User: The target is ATP synthase subunit delta from Staphylococcus saprophyticus subsp. saprophyticus.

Target sequence: MANIAKKYAKALFDTAKDADILDDMYDEFSTINEAVQSENKKLQALDADPQKDVEQRRRFVSIVFGQTNQYLQNMLTILASNRHLGHIHEIYIAFETLYNEEHNQDYAVIESVYQLSEEELSSIEEIIKARTKLSKIMITNKINPELIGGIRVKVGTKVMDASIKNDLAQLERQFIRVK

Starting nanobody, numbered sequentially: EVQLVESGGGLVQPGGSLRLSCAASGRTFGIHPLAWYRQAPGKGRELVAGISLLLSTEYADSVKGRFTISRDNAKNTLYLQMNSLRPEDTAVYYCAARAIGRRTGSFENPGDMDYWGQGTLVTVSS

Computed backbone of the complex, before any changes:
Amino acid sequence: MANIAKKYAKALFDTAKDADILDDMYDEFSTINEAVQSENKKLQALDADPQKDVEQRRRFVSIVFGQTNQYLQNMLTILASNRHLGHIHEIYIAFETLYNEEHNQDYAVIESVYQLSEEELSSIEEIIKARTKLSKIMITNKINPELIGGIRVKVGTKVMDASIKNDLAQLERQFIRVK
Amino acid sequence: EVQLVESGGGLVQPGGSLRLSCAASGRTFGIHPLAWYRQAPGKGRELVAGISLLLSTEYADSVKGRFTISRDNAKNTLYLQMNSLRPEDTAVYYCAARAIGRRTGSFENPGDMDYWGQGTLVTVSS
Repeated sequence: MANIAKKYAKALFDTAKDADILDDMYDEFSTINEAVQSENKKLQALDADPQKDVEQRRRFVSIVFGQTNQYLQNMLTILASNRHLGHIHEIYIAFETLYNEEHNQDYAVIESVYQLSEEELSSIEEIIKARTKLSKIMITNKINPELIGGIRVKVGTKVMDASIKNDLAQLERQFIRVK
Repeated sequence: EVQLVESGGGLVQPGGSLRLSCAASGRTFGIHPLAWYRQAPGKGRELVAGISLLLSTEYADSVKGRFTISRDNAKNTLYLQMNSLRPEDTAVYYCAARAIGRRTGSFENPGDMDYWGQGTLVTVSS
């Protein structure tokens, strides 16, 4: 399953890059992913329904996703044909990874016991940029009351490496002067 | 962000028909769950008909068999075909959309809808 999703995502990514529509593709695909994320079980049921033939599944794509660019629409039609509509989210995640690599960017989730200020988040962003060499980071601060204290950082799908972890621990001590 | 504009309301005799339209603008009209609600004088908004992302439809019992919800993705338009109209169908009819990514079930609760049109008045009278 993950291997199939990576193959679809790579094909779509290469096609979008060759056609010079990579950013537009990302915007459209991210919107589709957001819309179907809560509906995935229903998409899986549509895939599995023996009463739906290939034309009915293709028509569903045309009706629901007909406003998307031609390459994305073609991929979705192939997914419908192969009974793989339930994999749209997985394919998007793989596509987003390729997109982020191409643009030297990634997401970072910062877990803390309390909501961090904009200044504190900006300081953490600079440390992450310096250590990862990323040009852009999309930060989300998530409250985790189960932390004993401190800050936990995940960049992309990877947990922070040791060098970043040490820098963040030093920065955290500067933020919090609790006796 | 979605902007919704209803049209097609008016005065019609009992037993007549009327077709309401809702023109939508925004990035991905065809992906939003959509619905028609109505509000009679002195009453709250109530579901008329809804259509999910996966094209499943839901109708209020009072309109089943008489009203049909549909959508046209090429025109970014939601429709409500109203047949066999009755005086109790008199109301302001609203088009509504649910935000992308909201976990959703039934359309029964208008409080779960995120975007609303201005409404179009339908009067069923002799």

Expert: Every structure and outcome here is a computed prediction, with no laboratory measurement behind it.

User: The first mutant changes binder isoleucine 31 to leucine in CDR1 and leucine 54 to tyrosine in CDR2. Ile31 touches target Thr31 and Ala35, and Leu54 touches target Lys42 and Phe60. Is the pair deleterious to binding?

Expert: No, it is predicted to be advantageous, and this becomes the parent sequence. Leu31 adds target Phe65, while Tyr54 adds target Glu39 and Leu43. Broader packing may outweigh contacts lost by binder Leu53 and Leu55, but neither mutation can be credited alone.

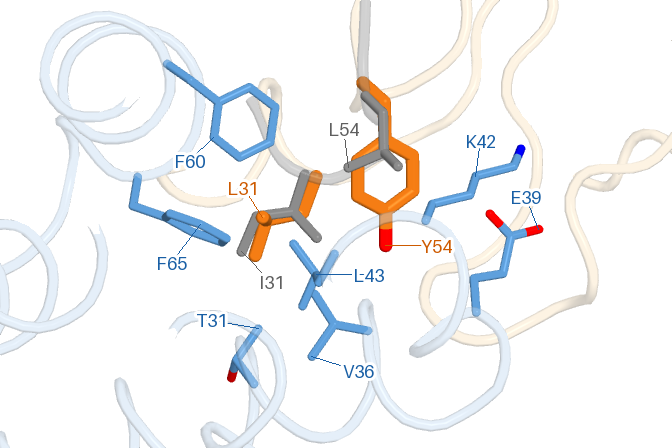
Isoleucine 31 to leucine and leucine 54 to tyrosine, with old side chains gray, new ones orange, and target residues, including Phe60 and Phe65, blue. Only one of the repeated predictions is pictured each time, with dashes for its possible hydrogen bonds; the text counts only contacts that most of the models share.

User: In CDR3, Thr104 hydrogen-bonds to target Glu39. Should we expect improvement from threonine 104 to aspartate?

Expert: Yes, improvement is expected, and the mutation is kept. Asp104 forms a salt bridge with target Lys42, which probably outweighs the like charge of nearby Glu39.

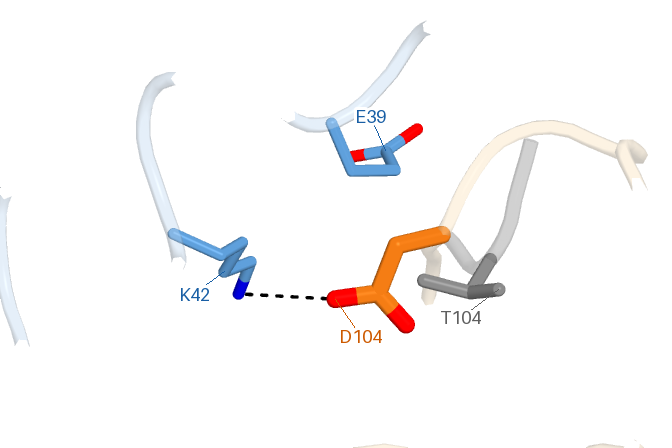
Threonine 104 to aspartate, with target Glu39 and Lys42.

User: Binder Arg103 only grazes target Glu39. Is the arginine 103 to proline mutant stronger or weaker than the parent sequence?

Expert: Neither; it is predicted to be about on par and is not kept. Proline's contact is equally faint, suggesting this side chain contributes little.

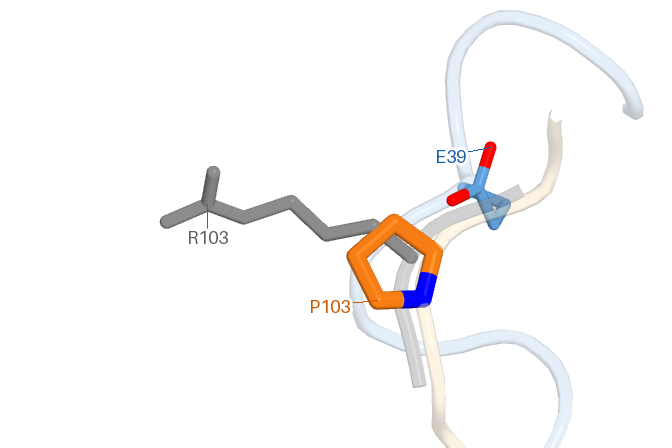
Arginine 103 to proline, with target Glu39.

User: In CDR3, Ile100 rests against target Glu34 and Ala35. Is isoleucine 100 to proline beneficial, detrimental or neutral?

Expert: Strongly detrimental, by prediction. Proline touches target Thr31 and Ala35 but loses Glu34, and its rigid ring may distort the loop.

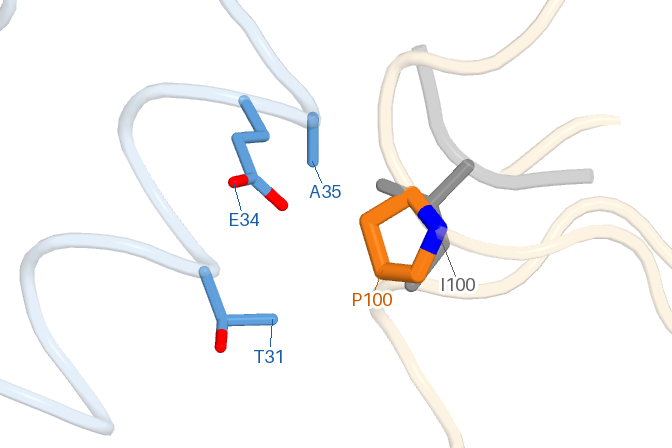
Isoleucine 100 to proline, with target Thr31, Glu34 and Ala35.

User: Binder Asp104 pairs with target Lys42 and makes a backbone hydrogen bond to Glu39. Is aspartate 104 to isoleucine deleterious?

Expert: Yes, it is predicted to be. Isoleucine merely brushes target Glu39, and losing both polar interactions is the likely cost.

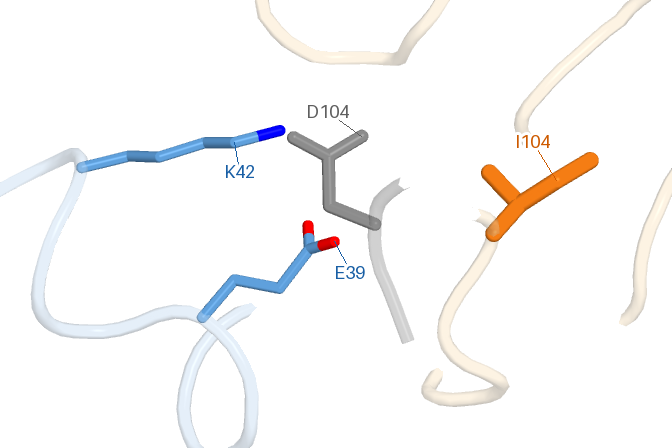
Aspartate 104 to isoleucine, with target Glu39 and Lys42.

User: Should we expect improvement from phenylalanine 29 to isoleucine, glycine 101 to leucine and arginine 102 to tyrosine together? Binder Phe29 grazes target Gln67, Gly101 skims target Glu34, Ala35 and Ser38, and Arg102 has no steady contact.

Expert: No, expect a steep decline. The binder can no longer be placed reliably on the target. Crowding at position 101 is plausible, but this mutant cannot separate the three effects.

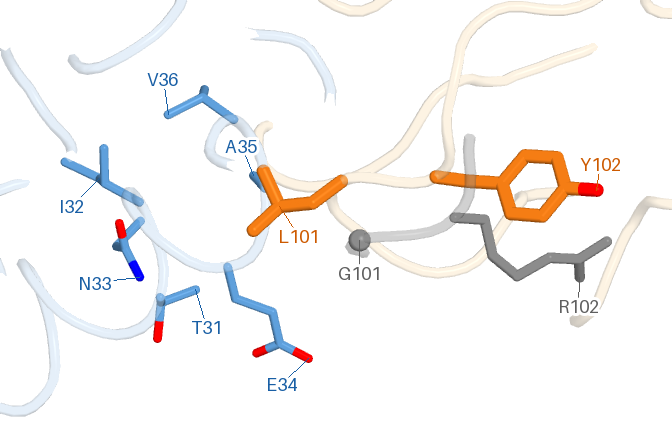
Glycine 101 to leucine and arginine 102 to tyrosine, overlaid on the parent pose beside target residues Thr31 to Val36.

User: In CDR2, Leu55 lies against target Ile63 and Val64. Does leucine 55 to isoleucine give a stronger or weaker binder?

Expert: A much weaker one in the prediction, with no dependable bound arrangement. Isoleucine is equally large but branches nearer the backbone, so this hydrophobic patch seems sensitive to shape.

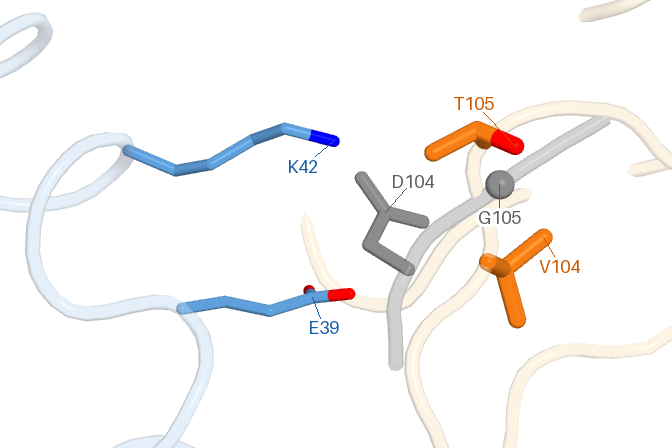
Aspartate 104 to valine and glycine 105 to threonine, with target Glu39 and Lys42.

User: That valine and threonine pair comes before the Leu55 mutant in the series: aspartate 104 to valine with glycine 105 to threonine. Binder Asp104 engages target Glu39 and Lys42, while Gly105 has no steady contact. Is it beneficial, detrimental or neutral?

Expert: Detrimental, as modelled. Val104 keeps the backbone bond to target Glu39 but loses the salt bridge, a likely cause, though the mutations are not separated. Thr105 finds no steady partner. Neither this pair nor the Leu55 mutation is kept.

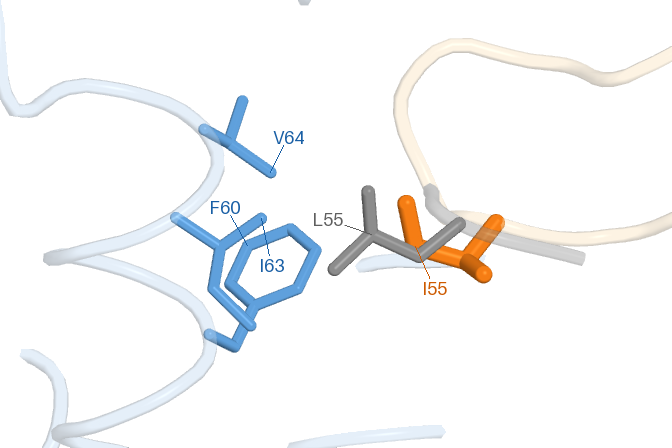
Leucine 55 to isoleucine, with target Phe60, Ile63 and Val64.

User: Binder Gly101 skims target Glu34, Ala35 and Ser38. Is glycine 101 to arginine alone deleterious?

Expert: Yes, severely so in the prediction, and no reliable complex emerges. CDR3 probably passes too close to the target helix for a large side chain, or needs glycine's flexibility.

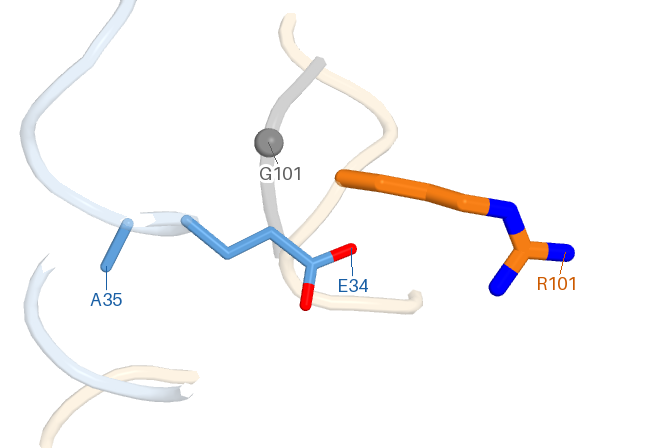
Glycine 101 to arginine, with target Glu34 and Ala35.

User: If we introduce threonine 28 to glutamine, glycine 30 to methionine and arginine 103 to leucine, should the binder improve? Thr28 touches target Thr31, Gly30's backbone bonds to target Gln67, and Arg103 grazes target Glu39.

Expert: No, expect no meaningful change, so the parent sequence stays. Gln28 hydrogen-bonds to the backbone of target Glu28, Met30 keeps the backbone bond, and Leu103 gains packing against target Glu39 as Asp104 loses it. New contacts evidently need not bring a net gain.

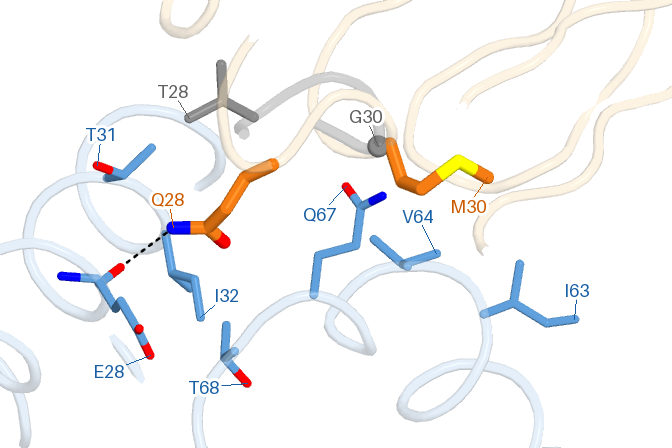
Threonine 28 to glutamine and glycine 30 to methionine, with target Glu28, Thr31 and Gln67.

User: Binder Tyr54 sits among target Glu39, Lys42, Leu43 and Phe60. Is the tyrosine 54 to phenylalanine mutant stronger or weaker?

Expert: Stronger, as computed, and it becomes the parent sequence. Phe54 touches the same residues, so the contacts do not explain the gain. Perhaps tyrosine's hydroxyl is costly to bury here.

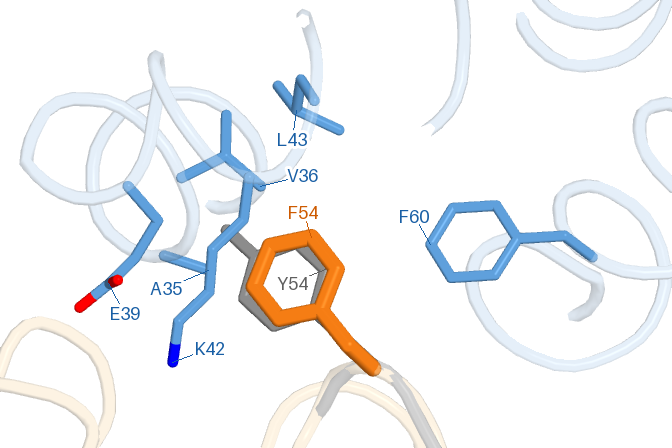
Tyrosine 54 to phenylalanine, with target Glu39, Lys42, Leu43 and Phe60.

User: Binder Arg27 brushes target Gln67, and Gly101 lies by target Glu34 and Ala35. Is arginine 27 to serine with glycine 101 to tyrosine beneficial, detrimental or neutral?

Expert: It is predicted to be highly detrimental, leaving the binder's placement uncertain. This fits the other bulky replacements of Gly101, although Ser27 may contribute.

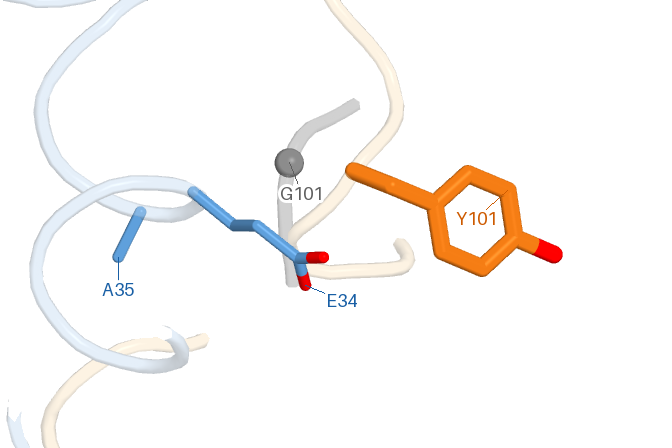
Glycine 101 to tyrosine, with target Glu34 and Ala35.

User: In CDR2, Leu53 now contacts target Ala35 and Val64. Is leucine 53 to valine deleterious?

Expert: Yes, according to the prediction. The shorter valine scarcely reaches target Val64, and binder Phe29 and Asp104 lose backbone hydrogen bonds to the target, suggesting a looser fit in this parent sequence.

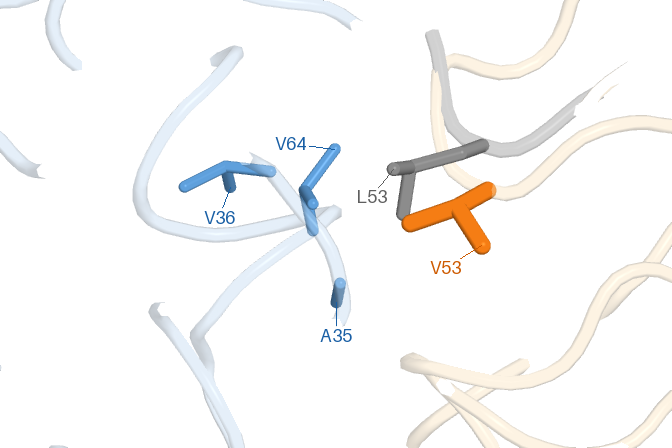
Leucine 53 to valine, with target Ala35, Val36 and Val64.

User: Binder Asp104 still engages target Glu39 and Lys42. Should we expect improvement from aspartate 104 to asparagine?

Expert: No, expect a decline. Asparagine retains the packing and backbone bond with target Glu39 but loses the salt bridge. Its similar size points to charge as aspartate's advantage.

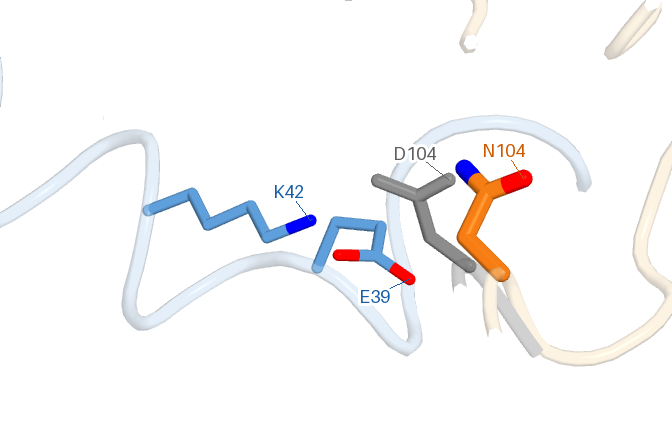
Aspartate 104 to asparagine, with target Glu39 and Lys42.

User: Take leucine 53 to isoleucine, isoleucine 100 to threonine and aspartate 104 to proline. On the target, Leu53 touches Ala35 and Val64, Ile100 touches Glu34 and Ala35, and Asp104 touches Glu39 and Lys42. Is this mutant stronger or weaker?

Expert: Far weaker, by prediction. Ile53 loses target Val64, Thr100 loses target Ala35 while hydrogen-bonding to Glu34, and Pro104 loses the salt bridge and backbone bond. These losses may add up.

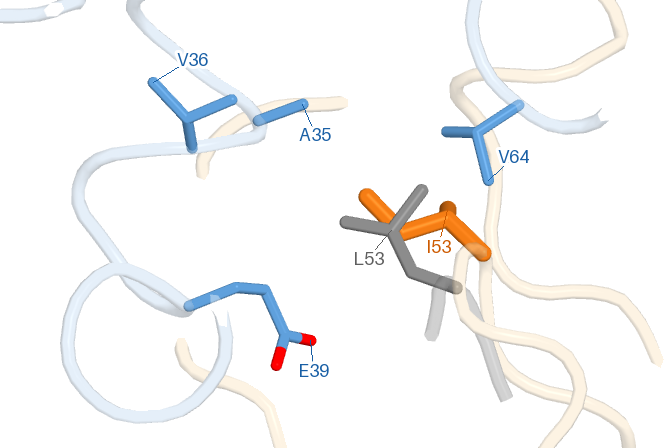
Leucine 53 to isoleucine, with target Ala35, Val36, Glu39 and Val64.

User: Consider leucine 53 to valine, phenylalanine 54 to leucine and glycine 105 to threonine. Leu53 touches target Ala35 and Val64, Phe54 touches target Glu39, Lys42, Leu43 and Phe60, and Gly105 has no steady partner. Is this beneficial, detrimental or neutral?

Expert: Beneficial in the prediction, and all three are kept. Val53 touches the target only lightly and Thr105 makes no steady contact, but Leu54 retains Phe54's partners and adds a backbone bond to target Glu39. Binder Ser52, Ser56 and Asn73 gain hydrogen bonds to target Glu39, Lys42 and the Val64 backbone, respectively, while backbone bonds to target Gln67 disappear. Since Val53 alone is unfavorable, the mutations may act together, letting CDR2 settle closer.

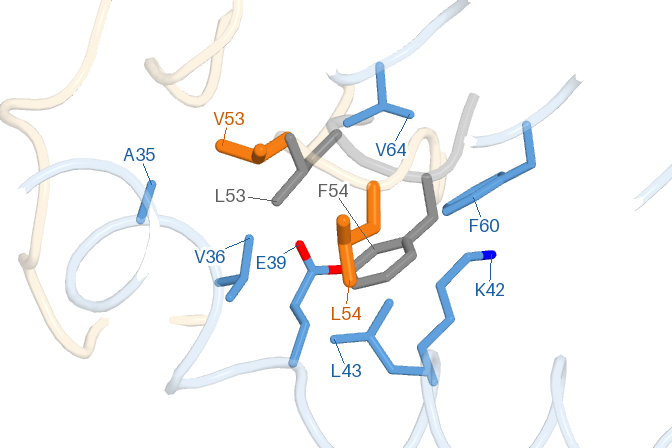
Leucine 53 to valine and phenylalanine 54 to leucine, with target Glu39, Lys42, Phe60 and Val64.

User: Which design is best overall?

Expert: That last mutant, predicted to be far better than the start. It differs from it by Leu31, Val53, Asp104 and Thr105.

Final sequence: EVQLVESGGGLVQPGGSLRLSCAASGRTFGLHPLAWYRQAPGKGRELVAGISVLLSTEYADSVKGRFTISRDNAKNTLYLQMNSLRPEDTAVYYCAARAIGRRDTSFENPGDMDYWGQGTLVTVSS

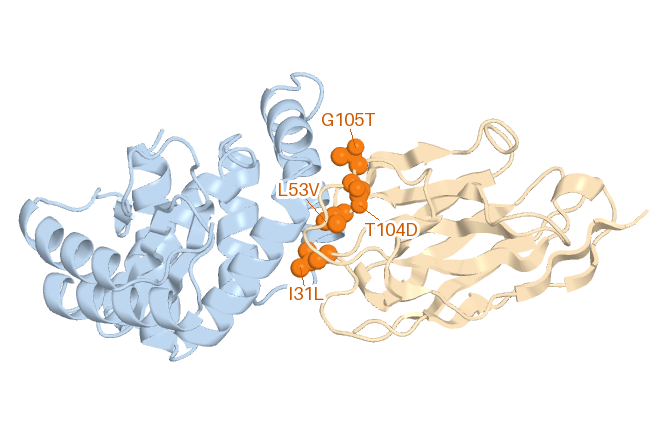
The final complex, with the target pale blue, the binder pale orange and side chains that differ from the start as orange spheres.

User: What does this target want from a binder?

Expert: The predictions favor hydrophobic side chains against its helices: binder Leu31 and Ile100 around target Thr31 and Ala35, Leu54 against target Leu43 and Phe60, and Leu55 against target Ile63 and Val64. Hydrogen bonds from binder Ser52, Ser56 and framework Asn73 support that packing.

At binder position 104 they favor aspartate over every alternative tried, probably for its charge, although it is not among the final model's main contacts. Positions 53 and 54 are best judged together. The predictions disfavor bulk in place of Gly101, proline at 100 and isoleucine at 55.